Substitutions in a minibinder directed at an actinomycete PIN domain-containing protein

The target was a PIN domain-containing protein from Actinomycetes, with the sequence: MAGFRVVLDANVLFPIVQVDLLMHLAHQRTYVPLWSSQILDEVVKALVETGRTTEERALRRTSRMNESFPDAQVHNWEELVKGIRGIPDANDKHVVAAAIEGNASAIVTNNLKDFPDEALSLHGLHAKSCDEFFLDLYDLYPVAFEIAFEQMRKTRQKPPVSVDDLVSALAGSCPGFVATYREKQ

The starting minibinder had the sequence: MSEFERLLAEFRAVARESREYSDLLNELLEVRGPDGDDDEEGEELYREVLARFRAALEEVKRRRRAAR

Predicted structure:
Amino acid sequence: MAGFRVVLDANVLFPIVQVDLLMHLAHQRTYVPLWSSQILDEVVKALVETGRTTEERALRRTSRMNESFPDAQVHNWEELVKGIRGIPDANDKHVVAAAIEGNASAIVTNNLKDFPDEALSLHGLHAKSCDEFFLDLYDLYPVAFEIAFEQMRKTRQKPPVSVDDLVSALAGSCPGFVATYREKQ
Amino acid sequence: MSEFERLLAEFRAVARESREYSDLLNELLEVRGPDGDDDEEGEELYREVLARFRAALEEVKRRRRAAR
């Protein structure tokens, strides 16, 4: 089976360590990632506007994501937006549209209130936080996390960081996962 | 030991699971990506992140003393 298909909302693609972990887990085929050009545009805008990085660096991140996962980008979702109901912020309808067009099972987002179950269930969708998503994947694929963290550690030379530092970088957004991961070490 | 490594060690000791540490690690690791990206803009951003790291660490230490 091709795996669990999920749309990654822009807010889960913003923190760099979380994004790196999501991409490593997708590379190991624990799930199938989906996004749209509008989702990636929102990531670039957020990174630049908050001063996290430069536009060139932000575009390099999103370009590399598309190169690594050429089938992840959902197209032709725009026509679906007008039929989507029950989403509190109209600016979030594009995420639901991408999920429908891409045949996703879930939307991974840290703003769960923006994606009410009532609106999503009619389309066979549900929303998960990234914390819940990592907990689900960790239960199924614990070795994939060990491989991912070691790869993330190995590629960071300046400055060198530990796996525990990487886990600490997830504590703000994924506290349940961090607590569970540390308990089982 | 570089200044960053020393600041990391201190922050781990006092606030390892804090939101402040998590956020600052992400900011640093955004600037210093895989393969050691460093250019003129990256060096400026890196110095700014280090300054915020130092300030945040002192604030955490101050709060811990005040909470006693």

All structures and effects described here were computed rather than measured, and real binding may differ.

Judged against the starting design, which served as the first template, L25W conferred diminished predicted binding. L25, in the binder's second helix, lay against target D165, S168 and A169, and tryptophan kept the same partners. Nearby, however, binder R19 and Y21 lost their hydrogen bonds to the target's G172 backbone and D165, respectively. The bulky indole probably shifted the helix, and new contacts elsewhere did not compensate.

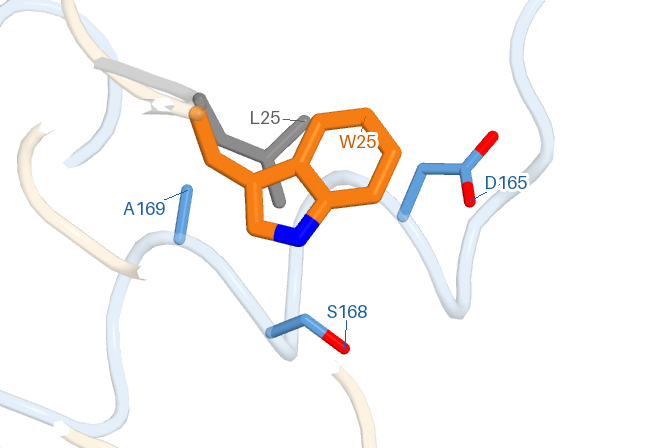
L25W beside target D165, S168 and A169, with the old side chain in gray, the new one in orange and target residues in blue. In every panel, a dashed line is a polar contact in that particular model; the text counts only contacts that most of the models share.

Under N26I, the predicted affinity moved downward. This second-helix asparagine had formed hydrogen bonds to the target backbone at I16, V17 and A169. Isoleucine, whose side chain cannot form such bonds, merely rested against A169, and binder R19 and S22 also lost bonds to the target backbone. The site thus appeared to need a polar group, despite the hydrophobic residues around it.

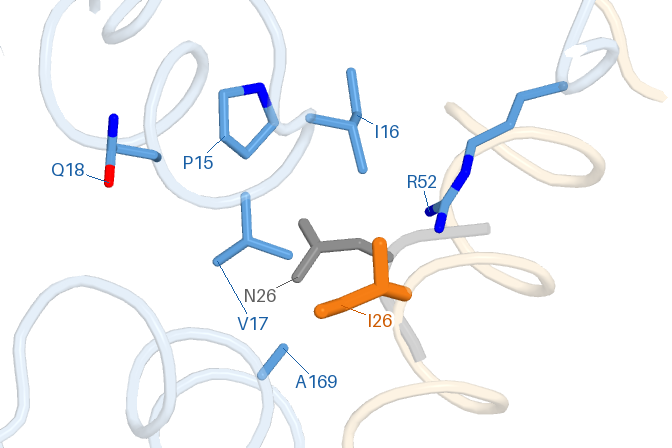
N26I among target residues including I16, V17 and A169.

Following L29A, predicted binding to the target was enhanced. The second-helix leucine had leaned on target V17, whereas alanine only grazed target I16, V17 and R156. Binder E27 and E41 lost contacts, but L28 now met target P159, and binder R32 and D35 gained hydrogen bonds with target K158 and R60. Removing bulk may have let the neighbouring segments settle more favorably. This variant became the template.

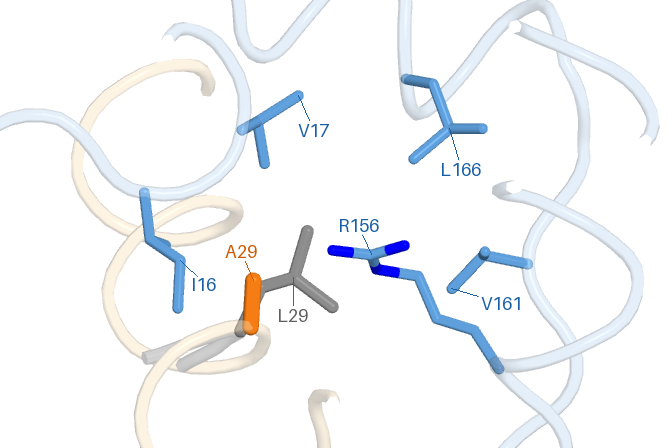
L29A near target I16, V17 and R156.

As far as predicted binding went, E5I/Y21R was strongly detrimental. In the first helix, isoleucine kept little of the contact that E5 had made with target P160. In the second, arginine replaced the tyrosine's hydrogen bond to target D165 with a salt bridge and also bonded to target S168. These apparent gains came with the loss of hydrogen bonds from binder R16 to target S168 and from binder N26 to target I16. Neither substitution could be blamed alone.

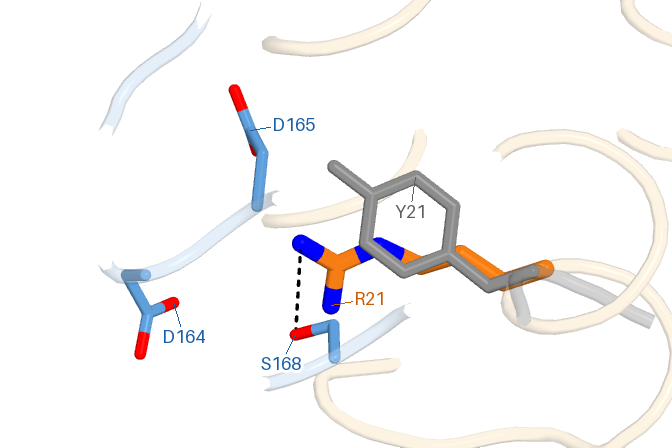
Y21R with target D164, D165 and S168.

The R12Q/Y46R variant was predicted to bind the target far worse. Glutamine exchanged the salt bridge between first-helix R12 and target D165 for a hydrogen bond to the adjacent D164. In the third helix, Y46 had rested on target P159, while arginine lay against target K158. Removing a positive charge from an acidic patch and placing one beside a lysine were both plausible costs, although their shares could not be separated.

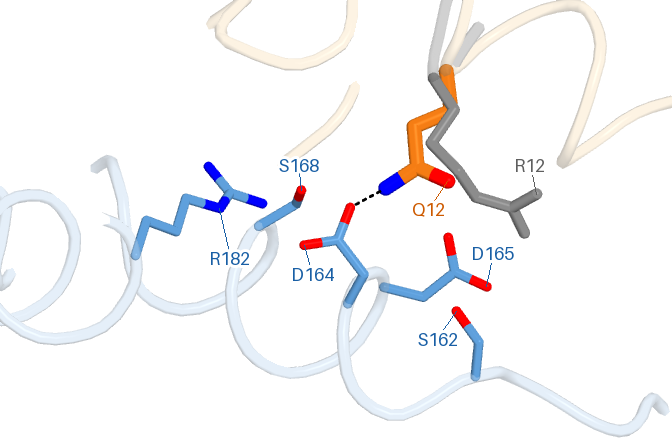
R12Q near target residues including D164 and D165.

With S22A in place, the binder was expected to hold the target about as before. Alanine preserved this second-helix position's contact with target A169 but gave up the serine's hydrogen bonds to the backbone of target A169 and G172. The salt bridge from binder E17 to target R182 also disappeared. The hydroxyl apparently offered little net benefit, perhaps because its bonds only repaid the cost of leaving water. The template kept serine.

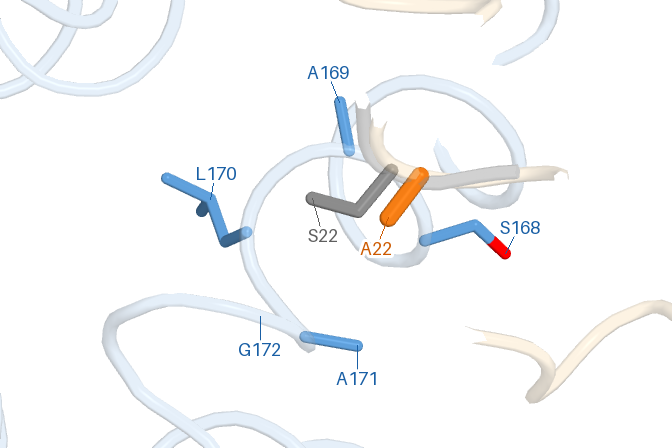
S22A alongside the target segment from S168 to G172.

Relative to the template, R19Q/Y46E conferred greatly diminished binding in the prediction. Glutamine still touched target G172 but lacked the hydrogen bond that R19, in the second helix, had made to its backbone. Glutamate at binder position 46 lost the tyrosine's contact with target P159 and found no stable partner. Both pairs that removed Y46 had fared badly, suggesting a role for an aromatic ring against this proline, though neither isolated it.

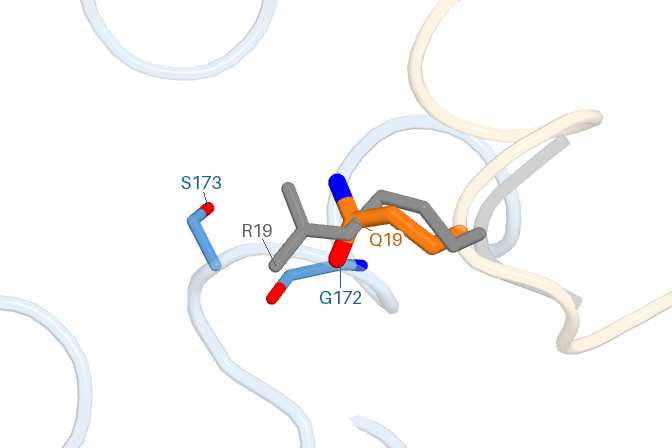
R19Q beside target G172 and S173.

Under R16E/D37E, the computed affinity fell sharply. R16, in the binder's first loop, had formed a salt bridge with target D164, bonded through its backbone to target S168 and lain against target R182. D37, in the second loop, had paired with target R57 and R60. Neither glutamate maintained a contact. Charge reversal beside the acidic D164 was a likely cause, but this variant alone could not distinguish the two substitutions.

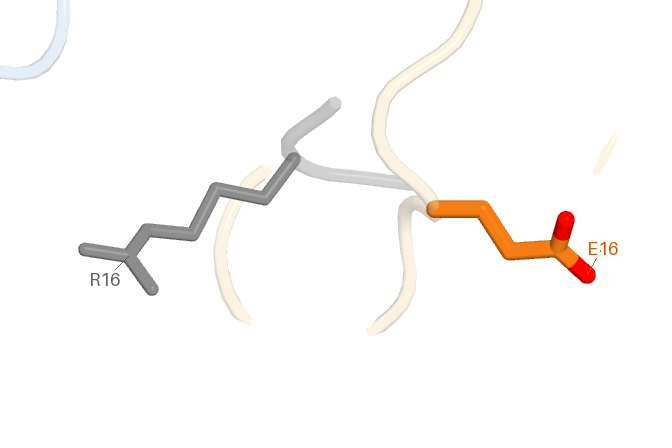
R16E, with the old binder laid onto the new pose and no target residue close enough to be drawn.

Following E5Q/R16K, modelled binding was reduced. Lysine reproduced the contacts of binder R16, including the salt bridge to target D164, while glutamine only brushed target P159 and P160, where E5 had rested on the latter. No other contacts changed, so the loss was not clearly explained.

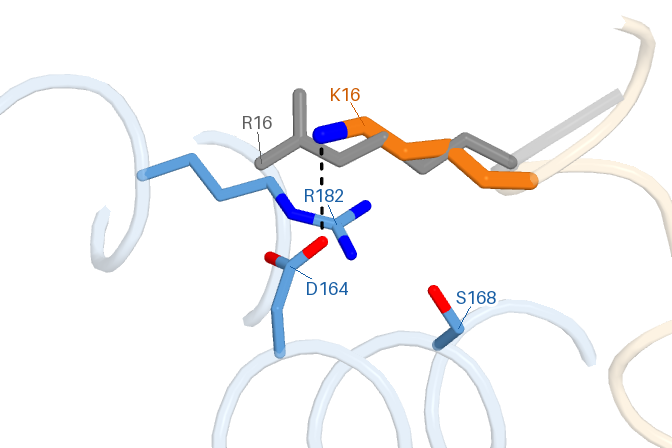
R16K with target D164, S168 and R182.

In terms of predicted binding, F4M was beneficial. Both phenylalanine and methionine at this first-helix position lay against target P159, and the only addition was a distant contact between binder D37 and target R57. A flexible side chain may have fitted the proline ring more comfortably, but the contacts did not establish a reason. F4M joined L29A in the template.

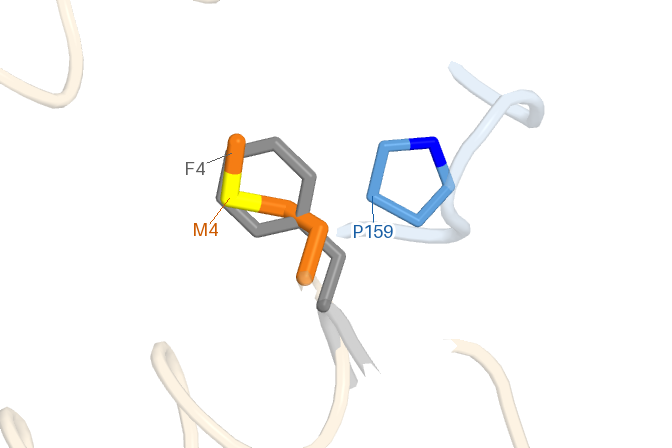
F4M against target P159.

The L8M/E27Q variant was predicted to bind the target better. In the first helix, L8 had only skimmed target P159, whereas the longer methionine reached target D165. In the second, E27 had lacked a stable partner, while glutamine settled against target R52, which also gained a salt bridge with binder D23. Both positions were now engaged, and either could have supplied the improvement. Both substitutions were carried forward.

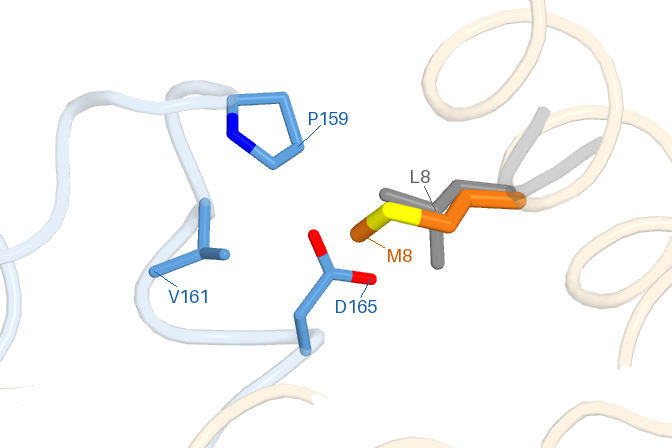
L8M near target P159, V161 and D165.

Once V31E was introduced, the binder was expected to hold the target more loosely. V31, near the end of the second helix, had made only glancing contact with target R57. Glutamate formed a salt bridge with that arginine, but the bridge between binder D23 and target R52 was lost. One ion pair had been traded for another, apparently on unfavorable terms.

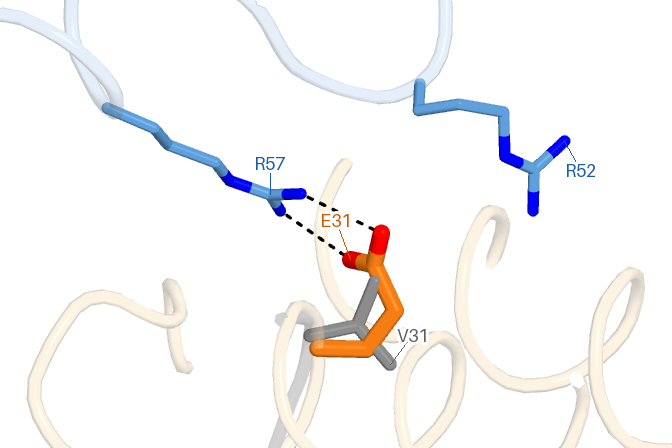
V31E with target R52 and R57.

Compared with the template, N26Q conferred essentially no change in predicted binding. Glutamine retained the hydrogen bonds to the target backbone at I16, V17 and A169 and added a contact with target P15. Taken with N26I, this suggested that the amide mattered more than the exact length of the side chain carrying it. Asparagine was retained.

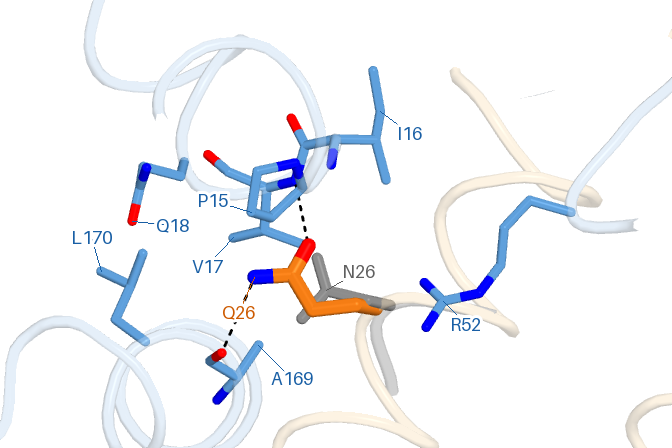
N26Q among target residues including P15, I16, V17 and A169.

Under S22A, now made in the updated template, the predicted affinity scarcely moved. The hydrogen bonds to the backbone of target A169 and G172 again disappeared while the contact with A169 persisted, this time without changes elsewhere. The hydroxyl seemed dispensable in both backgrounds, and the template was left as it was.

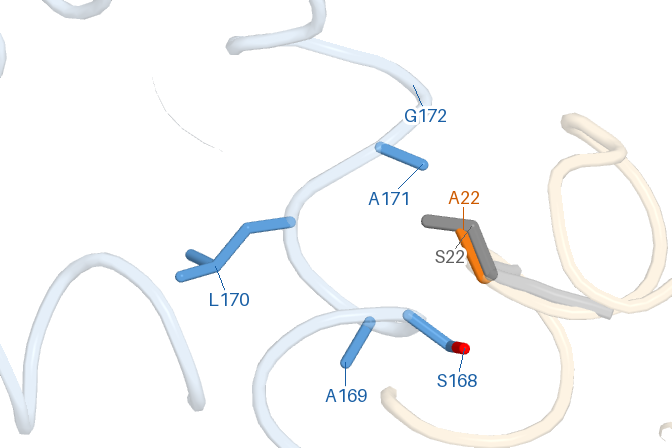
S22A near target residues including A169 and G172.

Following D37Q, modelled binding was largely unaltered. The loop aspartate's salt bridges to target R57 and R60 gave way to a simple contact between glutamine and R60. Ion pairs on flexible loops often contribute little because water competes for both partners, which may have been the case here. The substitution was not kept.

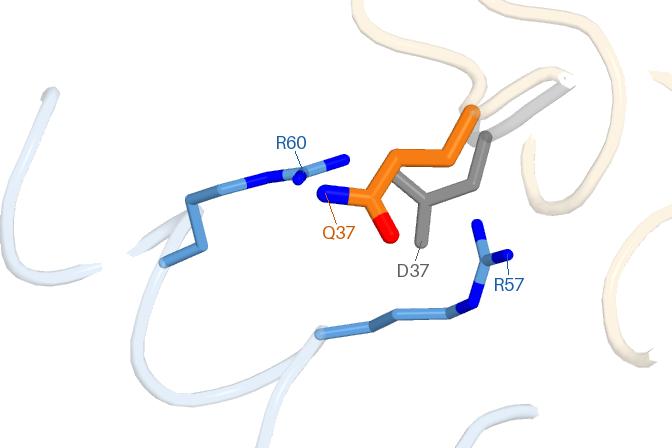
D37Q beside target R57 and R60.

As far as predicted binding went, D37A was about neutral, and it too was set aside. Alanine hardly reached the aspartate's partners, target R57 and R60, although binder D35 gained a salt bridge with target R61 and binder E30 met target R52. This tolerance pointed to R16E as the likelier source of the loss in R16E/D37E, though D37E was never examined alone.

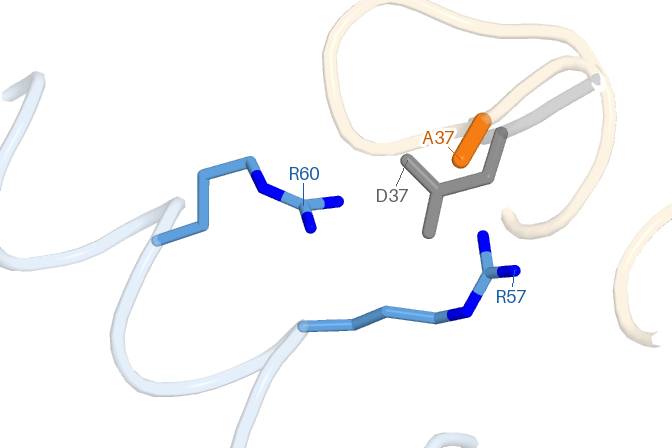
D37A with target R57 and R60.

The E41R variant was predicted to bind about as well as the template. E41, in the third helix, had been in marginal contact with target T54, and arginine made no lasting contact at all. Indifference to a full charge reversal was consistent with a position at the fringe of the interface. Glutamate remained in the template.

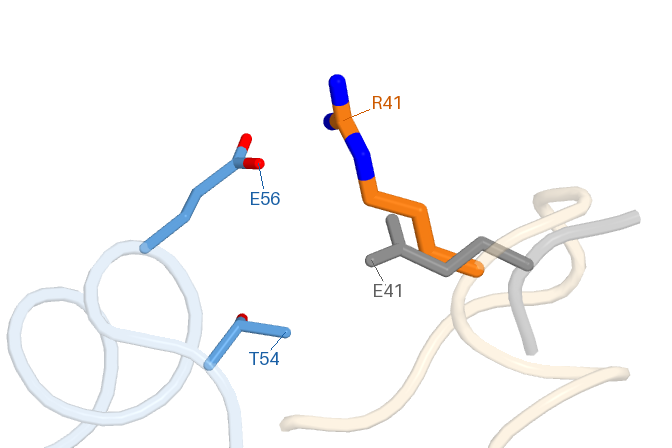
E41R near target T54 and E56.

With V31Y in place, the binder was expected to bind more loosely. Where valine had lightly touched target R57, tyrosine formed a hydrogen bond to the backbone of target R52. However, binder R32 and D35 lost their hydrogen bonds with target K158 and R60. As with V31E, a larger, more polar residue seemed to gain its own contact at the expense of others, and valine was kept.

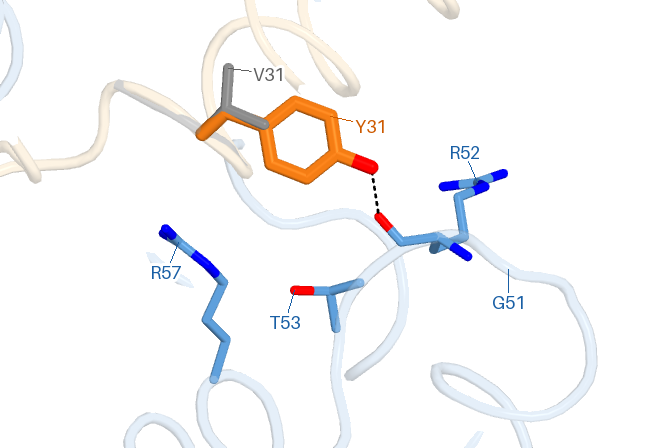
V31Y beside target G51, R52, T53 and R57.

The best design overall carried F4M/L8M/E27Q/L29A. It was predicted to bind far better than the starting design, and its interface was modelled with confidence. Its sequence was: MSEMERLMAEFRAVARESREYSDLLNQLAEVRGPDGDDDEEGEELYREVLARFRAALEEVKRRRRAAR

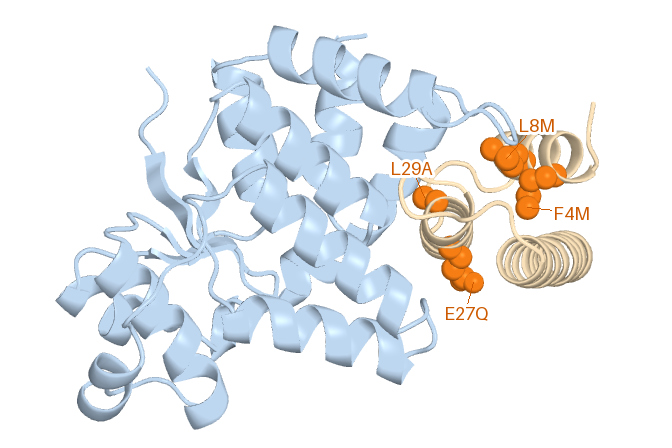
The final complex, with the target in pale blue, the binder in pale orange and the side chains that differ from the start as orange spheres.

Taken together, the predictions favored a binder whose second helix lay against target I16, V17 and the stretch from D165 to G172. On that helix they favored an amide at position 26 to bond with the target backbone, leucine over tryptophan at 25, alanine over leucine at 29, and valine over glutamate or tyrosine at 31. Methionine was preferred at binder position 4, against target P159, and binder M8 and Q27 were favored as a pair, meeting target D165 and R52.

Less directly, since the evidence came from paired substitutions, the predictions favored keeping binder R12, R16 and Y21 at the target's acidic D164 and D165, binder R19 at target G172, and binder E5 and Y46 near the target's P159 and P160. Binder positions 22, 37 and 41 accepted the single substitutions tried. The changes to avoid were added bulk at binder positions 25 and 31, loss of the amide at 26 and, probably, loss of positive charge at 12 or 16. A new salt bridge or hydrogen bond was no assurance of better predicted binding when established contacts were lost with it.